The target was a cation transporter from a Chloroflexota bacterium.

Target sequence: MSSTKSNAVPITFKVMGMSCIDCTPLITDYLSAQPGVLEAAADYEGGKVKVTYQPERTSPEDLARAIIASGTSTDWKHEFNPILEPAS

Starting nanobody sequence: QVQLQESGGGLVQAGGSLRLSCAASRSSLLELATNWYRQPPGMQRELVATINYFGGTNYADSVKGRFTISRDRARNTVYLQMNSLKPEDTGVYYCNAEDYDIYSGKRYNYWGQGTQVTVSS

Predicted starting complex, target first:
């Protein structure tokens, strides 16, 4: 409890182009390697990716760039188009 | 509006070197990916090299080991170092910057005017 969770922020992207089950570990593995990412999870059936991040180390724009970049890290080029969902 | 300016083209003998520069009018132009394309005479434009936001690079097979893409964020500039040039490298070289809007999901592409590279035998 004394440890600071001071700047852990959850966000969700709707990700167009996540058309295969193998896309989810591609995206989440890439995100988890980025600085400031505490958790990344994908909902293949909902077409969504949830990220918990530290705003002092990264940004929603950088996270979207990472999702896009993950699609060029394999022999098969995936065009991912992440759209930031508003906070509810 | 976003503007890209290529420079460094010219006439060079086979085996020679050139360094192309692509200067962006705003730093945001270099925030997704920057690419070099070329259009050989009478042929379609082809991708030569790419550098993404995180520094990851890829090259066309025809230029691997000879060309190097790099970026200087302080100068808002991306470079293409071209060594061991061959006559088939002749063409107009274009800089292309990709950007992306995370709220709309739209991709944007910006193109320079091109710079001529001519490699003589």
């Amino acid at each position: 409890m004394s440890s600071t969770k001071s700047n852990a922020v959850p966000i969700t992207f709707k990700v167009m182009g996540m058309s295969c089950i193998d896309c989810t570990p591609l995206i989440t593995d890439y995100l988890s390697a980025q600085p400031g990412v505490l958790e990344a999870a994908a909902d293949y059936e909902g077409g969504k990716v949830k990220v918990t991040y530290q705003p002092e180390r990264t940004s929603p724009e950088d996270l979207a760039r990472a999702i896009i970049a993950s699609g060029t890290s394999t022999d098969w080029k995936h065009e991912f188009n992440p759209i930031l969902e508003p906070a509810s | 509006q976003v503007q890209l300016q290529e420079s460094g083209g010219g006439l060079v003998q086979a085996g020679g070197s050139l360094r192309l520069s692509c200067a962006a009018s705003r730093s945001s132009l270099l925030e997704l990916a920057t690419n070099w394309y070329r259009q050989p005479p009478g042929m379609q434009r082809e991708l030569v090299a790419t550098i993404n936001y995180f520094g990851g690079t890829n090259y066309a097979d025809s230029v691997k080991g000879r060309f190097t893409i790099s970026r200087d964020r302080a100068r808002n500039t991306v470079y293409l170092q071209m060594n061991s040039l061959k006559p088939e490298d002749t063409g107009v070289y274009y800089c292309n910057a990709e950007d992306y809007d995370i709220y709309s999901g739209k991709r944007y592409n910006y193109w320079g005017q091109g710079t001529q590279v001519t490699v003589s035998s």

All structures and effects described here were predicted by computation, and none was tested in the laboratory.

## Candidate 1

The first candidate changed the binder from N to I at position 52, Y to W at 53 and R to W at 107. It was predicted to bind far less tightly than its parent, the starting nanobody, which was kept. In the parent, Y53 hydrogen-bonded to target D62, while R107 formed a salt bridge with target E79 and hydrogen bonds to N81 and the F80 backbone. Tryptophan lacks arginine's charge and most of its hydrogen-bond donors, a plausible cost, although the candidate could not be placed reliably on the target.

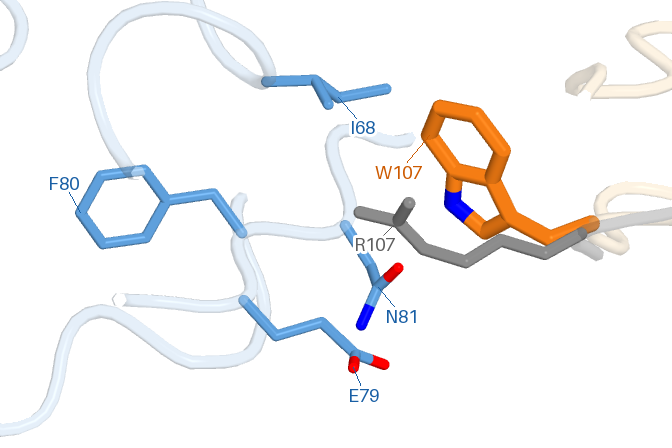
R to W at position 107, overlaid on the parent's pose, with the old side chain gray, the new one orange and target I68, E79, F80 and N81 blue. These views use one predicted model apiece and draw its polar contacts as dashes; the text goes by what most predictions agree on, which may be fewer bonds.

## Candidate 2

Calculations indicated that L to Y at position 32, F to V at 54 and Y to R at 103 together disfavored complex formation, so the parent stayed. Binder Y32 lost leucine's packing against target R65 and I68, and R103 only grazed target L84, where tyrosine had rested. Binder V54 traded target R65 and A69 for Y30 and Q34. A new hydrogen bond from binder N58 to the target's T74 backbone apparently could not repay the lost packing.

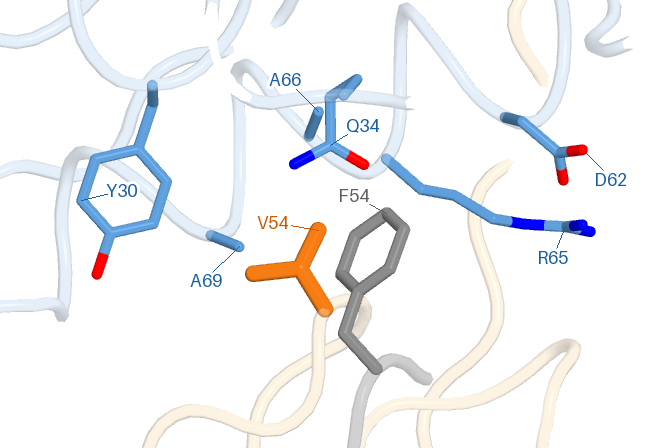
F to V at position 54, with target Y30, Q34, R65, A66 and A69.

## Candidate 3

The predicted effect of L to I at position 30, E to M at 31 and I to L at 102 was to improve binding, and this candidate became the parent. Binder I30 settled against target E61 and R65, where leucine had made no lasting contact. L102 exchanged target A64 for F13 while keeping P60, E61 and the backbone hydrogen bond with L84. Moving a side-chain branch may have improved the fit at both sites.

Binder M31 kept the backbone hydrogen bond to target R65 but gave up the salt bridge. Binder R107 also lost its salt bridge to target E79, and L32 its contact with target R65, suggesting that these were dispensable.

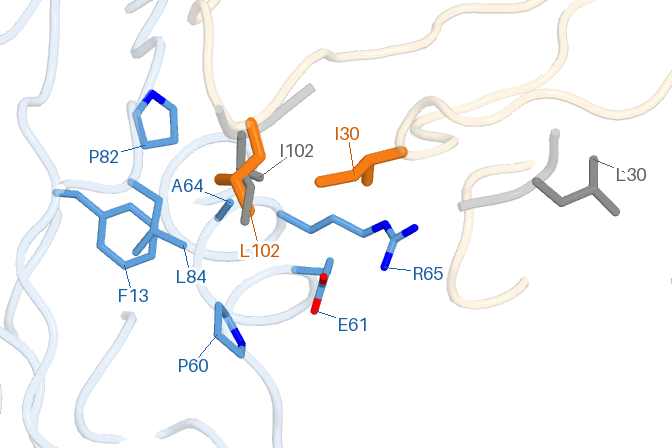
I to L at position 102 and L to I at 30, with target F13, P60, E61, R65 and L84.

## Candidate 4

Introduced into the new parent, F to Y at position 54, Y to Q at 100 and R to I at 107 greatly loosened modelled binding and were discarded. No dependable complex emerged. The parent's Y100 had lain against target I68, N81 and P82 and hydrogen-bonded to the P82 backbone. Glutamine lacks that broad ring, and isoleucine cannot supply arginine's side-chain hydrogen bonds, so two neighboring attachments were probably weakened at once.

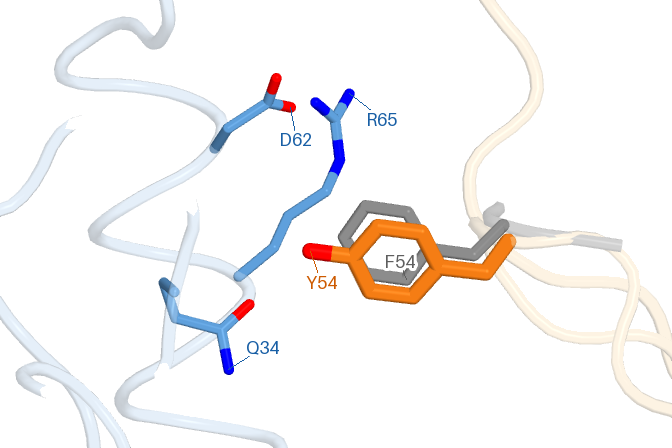
F to Y at position 54, overlaid on the parent's pose, with target Q34, D62 and R65.

## Candidate 5

The combination of Y to W at position 103, G to A at 105 and R to S at 107 was computed to be strongly affinity-lowering and was dropped. Its position on the target was uncertain. Serine was probably too short to reach target E79, F80 and N81 as arginine had, and the added methyl at binder position 105 may have crowded target N81 to I83, which glycine had just brushed.

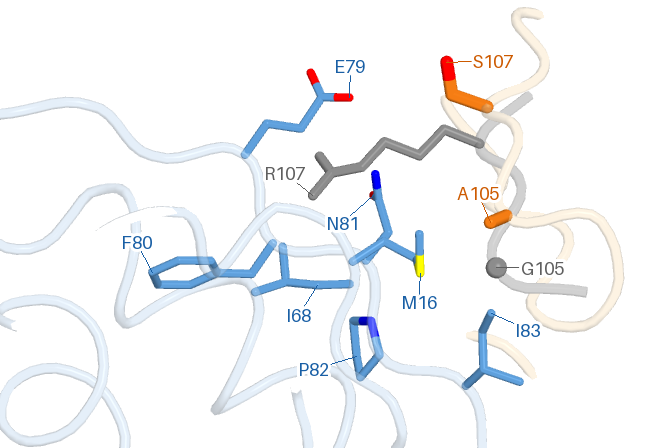
R to S at position 107 and G to A at 105, overlaid on the parent's pose, with target E79 to I83.

## Candidate 6

With I to F at position 30, L to P at 32 and F to N at 54, engagement was expected to be severely impaired, and the parent was retained. Binder F30 touched target E61 and A64 but no longer R65. P32 lost target I68, N54 lost target R65, and the hydrogen bond from the binder's M31 backbone disappeared. Losing three contacts with R65 probably loosened the hold on the target's helix.

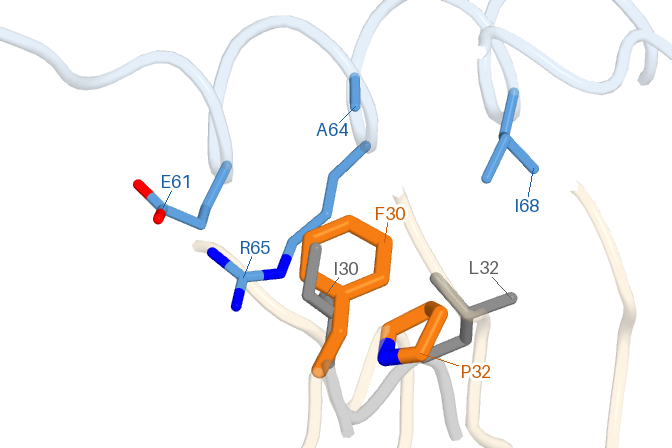
I to F at position 30 and L to P at 32, with target E61, A64, R65 and I68.

## Candidate 7

A candidate carrying F to W at position 54, L to A at 102 and Y to S at 103 was predicted to bind much more weakly than the parent and was set aside. It gave no trustworthy bound structure. Binder L102 and Y103 had both leaned on target L84, so shrinking them together likely stripped much of the nonpolar surface from this patch.

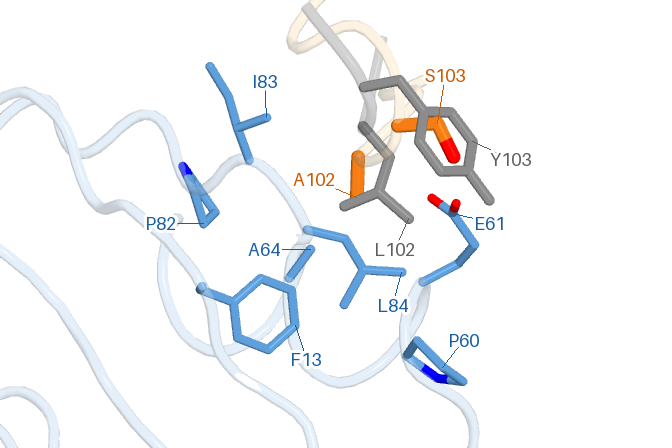
L to A at position 102 and Y to S at 103, with target F13, P60, E61 and L84.

## Candidate 8

In the calculations, L to G at position 32, Y to F at 53 and L to F at 102 strongly disfavored the complex, leaving the parent in place. The binder shifted: F102 kept the backbone bond with target L84 but lost F13, and G32 scarcely reached target I68. Binder I30 lost its packing and M31 its hydrogen bond. New contacts, including binder N52 against target A69, apparently did not compensate. Binder F53 still met target R65, making the other two mutations likelier causes.

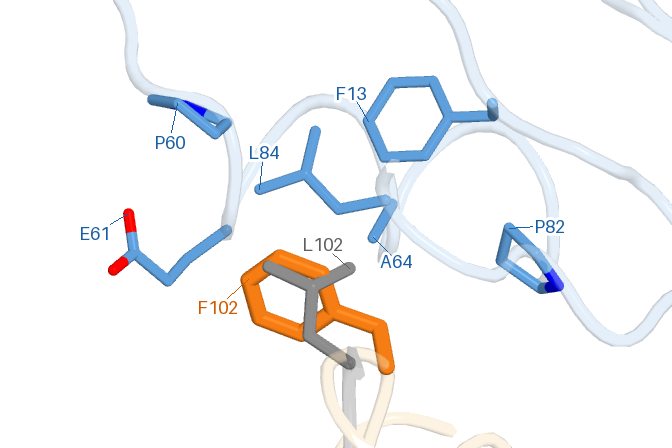
L to F at position 102, with target F13, P60, E61, A64 and L84.

## Candidate 9

The modelled effect of I to V at position 30, Y to H at 103 and R to F at 107 was to reduce binding sharply, and none was adopted. The binding geometry was unresolved. Phenylalanine could not have reproduced arginine's hydrogen bonds to target F80 and N81, while valine and histidine offered less surface for packing.

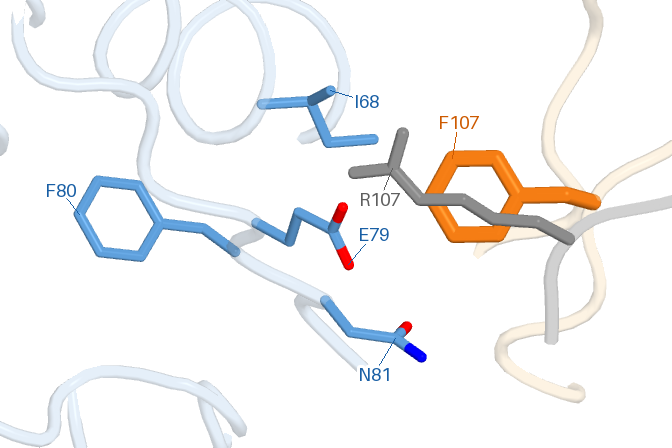
R to F at position 107, with target I68, E79, F80 and N81.

## Candidate 10

Built into the parent, Y to N at position 103, G to S at 105 and R to K at 107 greatly loosened predicted binding and were rejected. No reliable arrangement was found. Lysine preserved the positive charge, but it lacks the flat guanidinium group with which arginine can bridge several acceptors. Removing the binder's ring beside target L84, or enlarging its glycine, could have mattered as much.

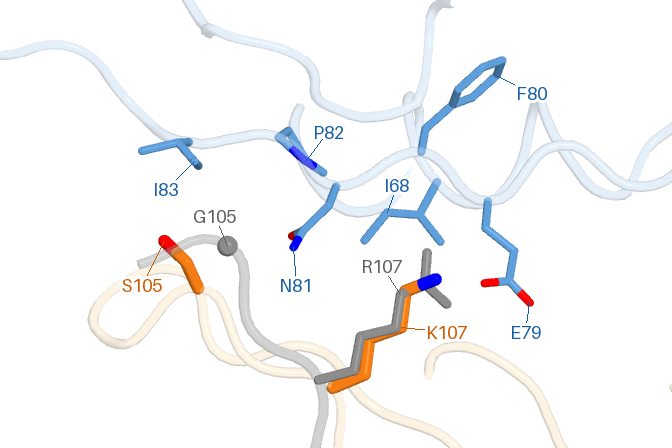
R to K at position 107 and G to S at 105, with target I68 and E79 to I83.

## Candidate 11

Together, Y to L at position 53, Y to F at 100 and Y to M at 103 were predicted to be affinity-lowering, so the parent remained. Binder F100 kept the ring's packing but, lacking a hydroxyl, lost the hydrogen bond to target P82. M103 still met target L84, and L53 added target I68 and A69. However, target R65 lost its contacts with binder M31 and F54 and lay against binder R73, where the like charges may have repelled each other.

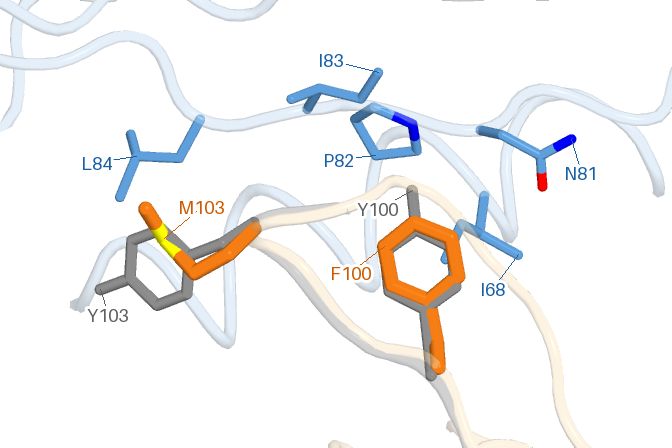
Y to F at position 100 and Y to M at 103, with target I68, N81, P82 and L84.

## Candidate 12

When the binder took on N to E at position 52, Y to F at 53 and N to D at 58, its expected engagement was enhanced, and it became the parent. The contacts did not explain the gain: F53 rested on target R65 as tyrosine had, and positions 52 and 58 made no consistent contact before or after. Added negative charge might have complemented R65 from a distance, but no mutation was tried alone.

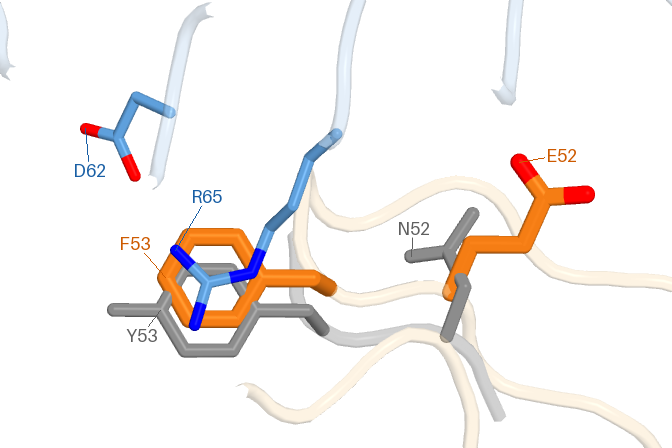
Y to F at position 53 and N to E at 52, with target D62 and R65.

## Candidate 13

The candidate with I to L at position 30, M to P at 31 and A to G at 33 was expected to bind far less tightly than this new parent and was dropped. The contacts offered no reason, since L30 still met target E61 and R65, P31 kept the backbone hydrogen bond, and position 33 still had no stable partner. Rigid proline and flexible glycine may have altered the loop's preferred shape.

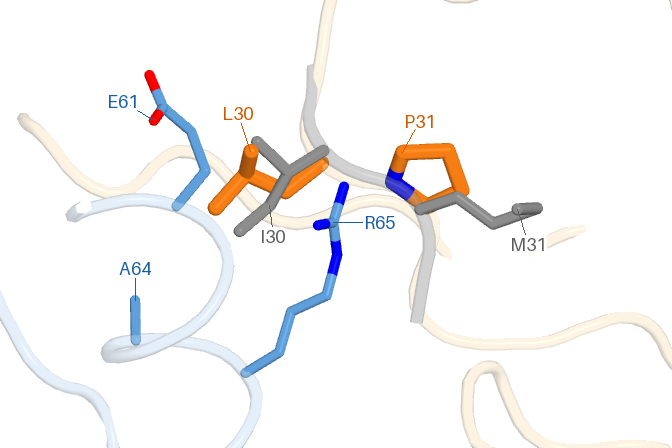
I to L at position 30 and M to P at 31, with target E61, A64 and R65.

## Candidate 14

Calculations indicated that F to L at position 54, Y to H at 100 and S to W at 104 heavily disfavored association, and the parent stood. The complex could not be modelled with confidence. Binder F54 had covered target D62 and R65, which leucine might do less well. Histidine may have fallen short of the target's P82 backbone, and tryptophan may have crowded target I83.

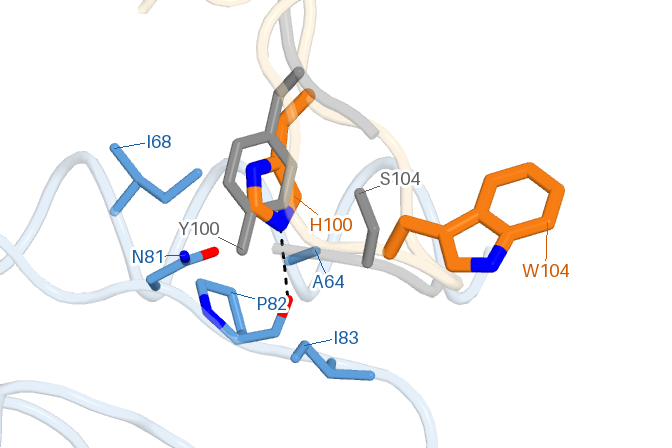
Y to H at position 100 and S to W at 104, with target I68, N81, P82 and I83.

## Candidate 15

What M to L at position 31, L to V at 32 and Y to P at 100 did to predicted binding was reduce it greatly, so they were not kept. No clear binding mode emerged. Binder L32 and Y100 had shared target I68, and both replacements had less reach. Proline also removed the tyrosine hydroxyl and may have distorted CDR3.

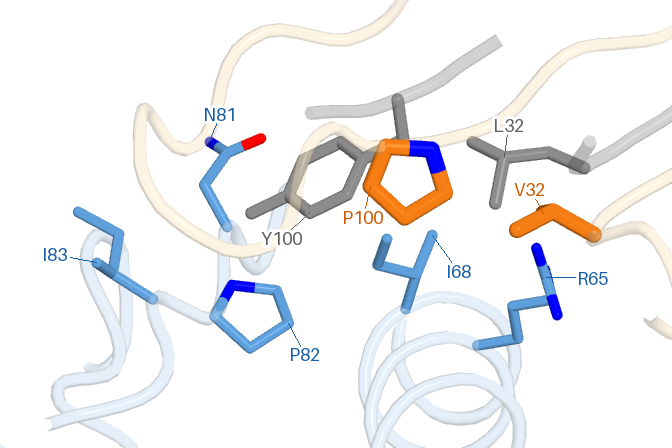
Y to P at position 100 and L to V at 32, with target R65, I68, N81 and P82.

## Candidate 16

Added to the parent, Y to F at position 100, G to S at 105 and R to K at 107 loosened computed binding drastically and were discarded. This candidate also lacked a credible placement. Although each mutation looked conservative, two altered the very groups that had hydrogen-bonded to target F80, N81 and P82, suggesting that this stretch required precise geometry.

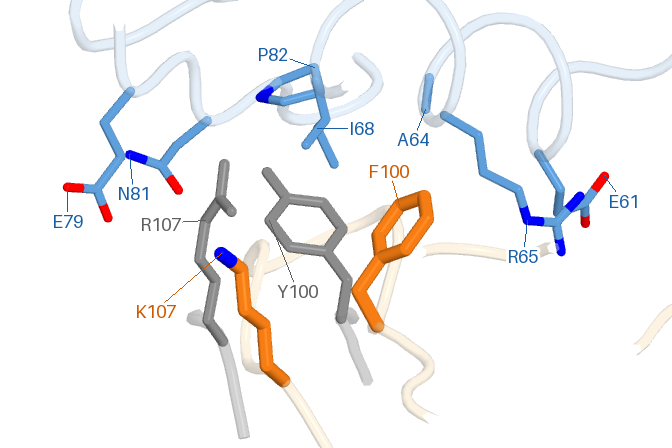
Y to F at position 100 and R to K at 107, with target I68, E79, N81 and P82.

## Candidate 17

The set of I to Y at position 30, L to I at 32 and G to Y at 105 was modelled as strongly affinity-lowering and did not replace the parent. Binder Y30 kept target E61 but lost R65, while I32 retained target I68. Binder Y105 lay against target I83 and hydrogen-bonded to the L84 backbone. Meanwhile, L102 lost target F13 and its own backbone bond with L84, and Y103 left L84 too. The new tyrosine seemingly displaced its neighbors, a cost not offset by binder F54 reaching target A69 or R107 regaining its salt bridge.

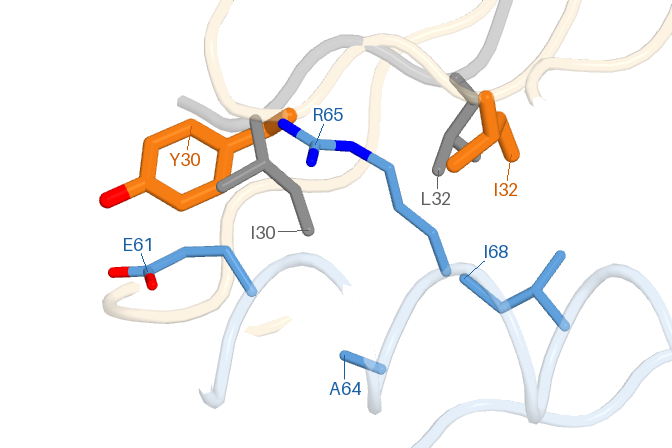
I to Y at position 30 and L to I at 32, with target E61, A64, R65 and I68.

## What the predictions favored

The best design was candidate 12, which carried forward the mutations of candidate 3 and differed from the start by having I30, M31, E52, F53, D58 and L102. It was predicted to bind far better than the starting nanobody, with moderate confidence in the modelled interface.

Final sequence: QVQLQESGGGLVQAGGSLRLSCAASRSSLIMLATNWYRQPPGMQRELVATIEFFGGTDYADSVKGRFTISRDRARNTVYLQMNSLKPEDTGVYYCNAEDYDLYSGKRYNYWGQGTQVTVSS

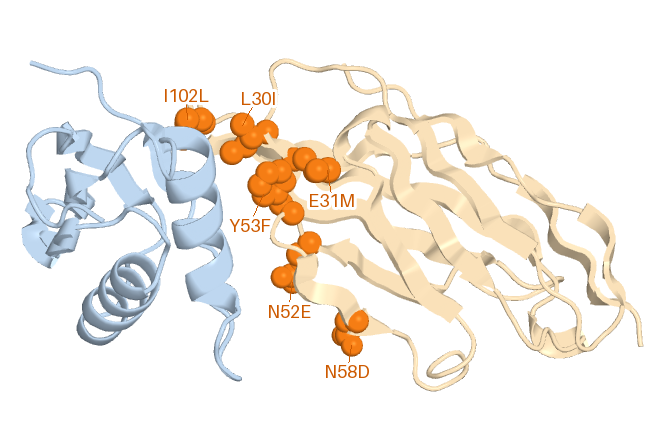
The final complex, with the target pale blue, the binder pale orange and side chains that differ from the start as orange spheres.

Because mutations came in threes, preferences at single positions remained inferences. Along target E79 to L84, the predictions favored a binder with tyrosine at 100 for both ring and hydroxyl, arginine at 107 for its hydrogen bonds, and tyrosine at 103 against target L84. At 102 they favored leucine, which reached target F13 while its backbone paired with L84.

On the target's helix, they favored nonpolar packing: binder I30, F53 and F54 around target R65, and binder L32 against target I68, supported by a backbone hydrogen bond from position 31. Acidic residues at binder positions 52 and 58 accompanied a gain without steady contact, and neither starting salt bridge appeared necessary.

The predictions argued against replacing binder Y100 or R107, even conservatively, enlarging G105, making L102 tiny or aromatic, and introducing proline or glycine at positions 31 to 33.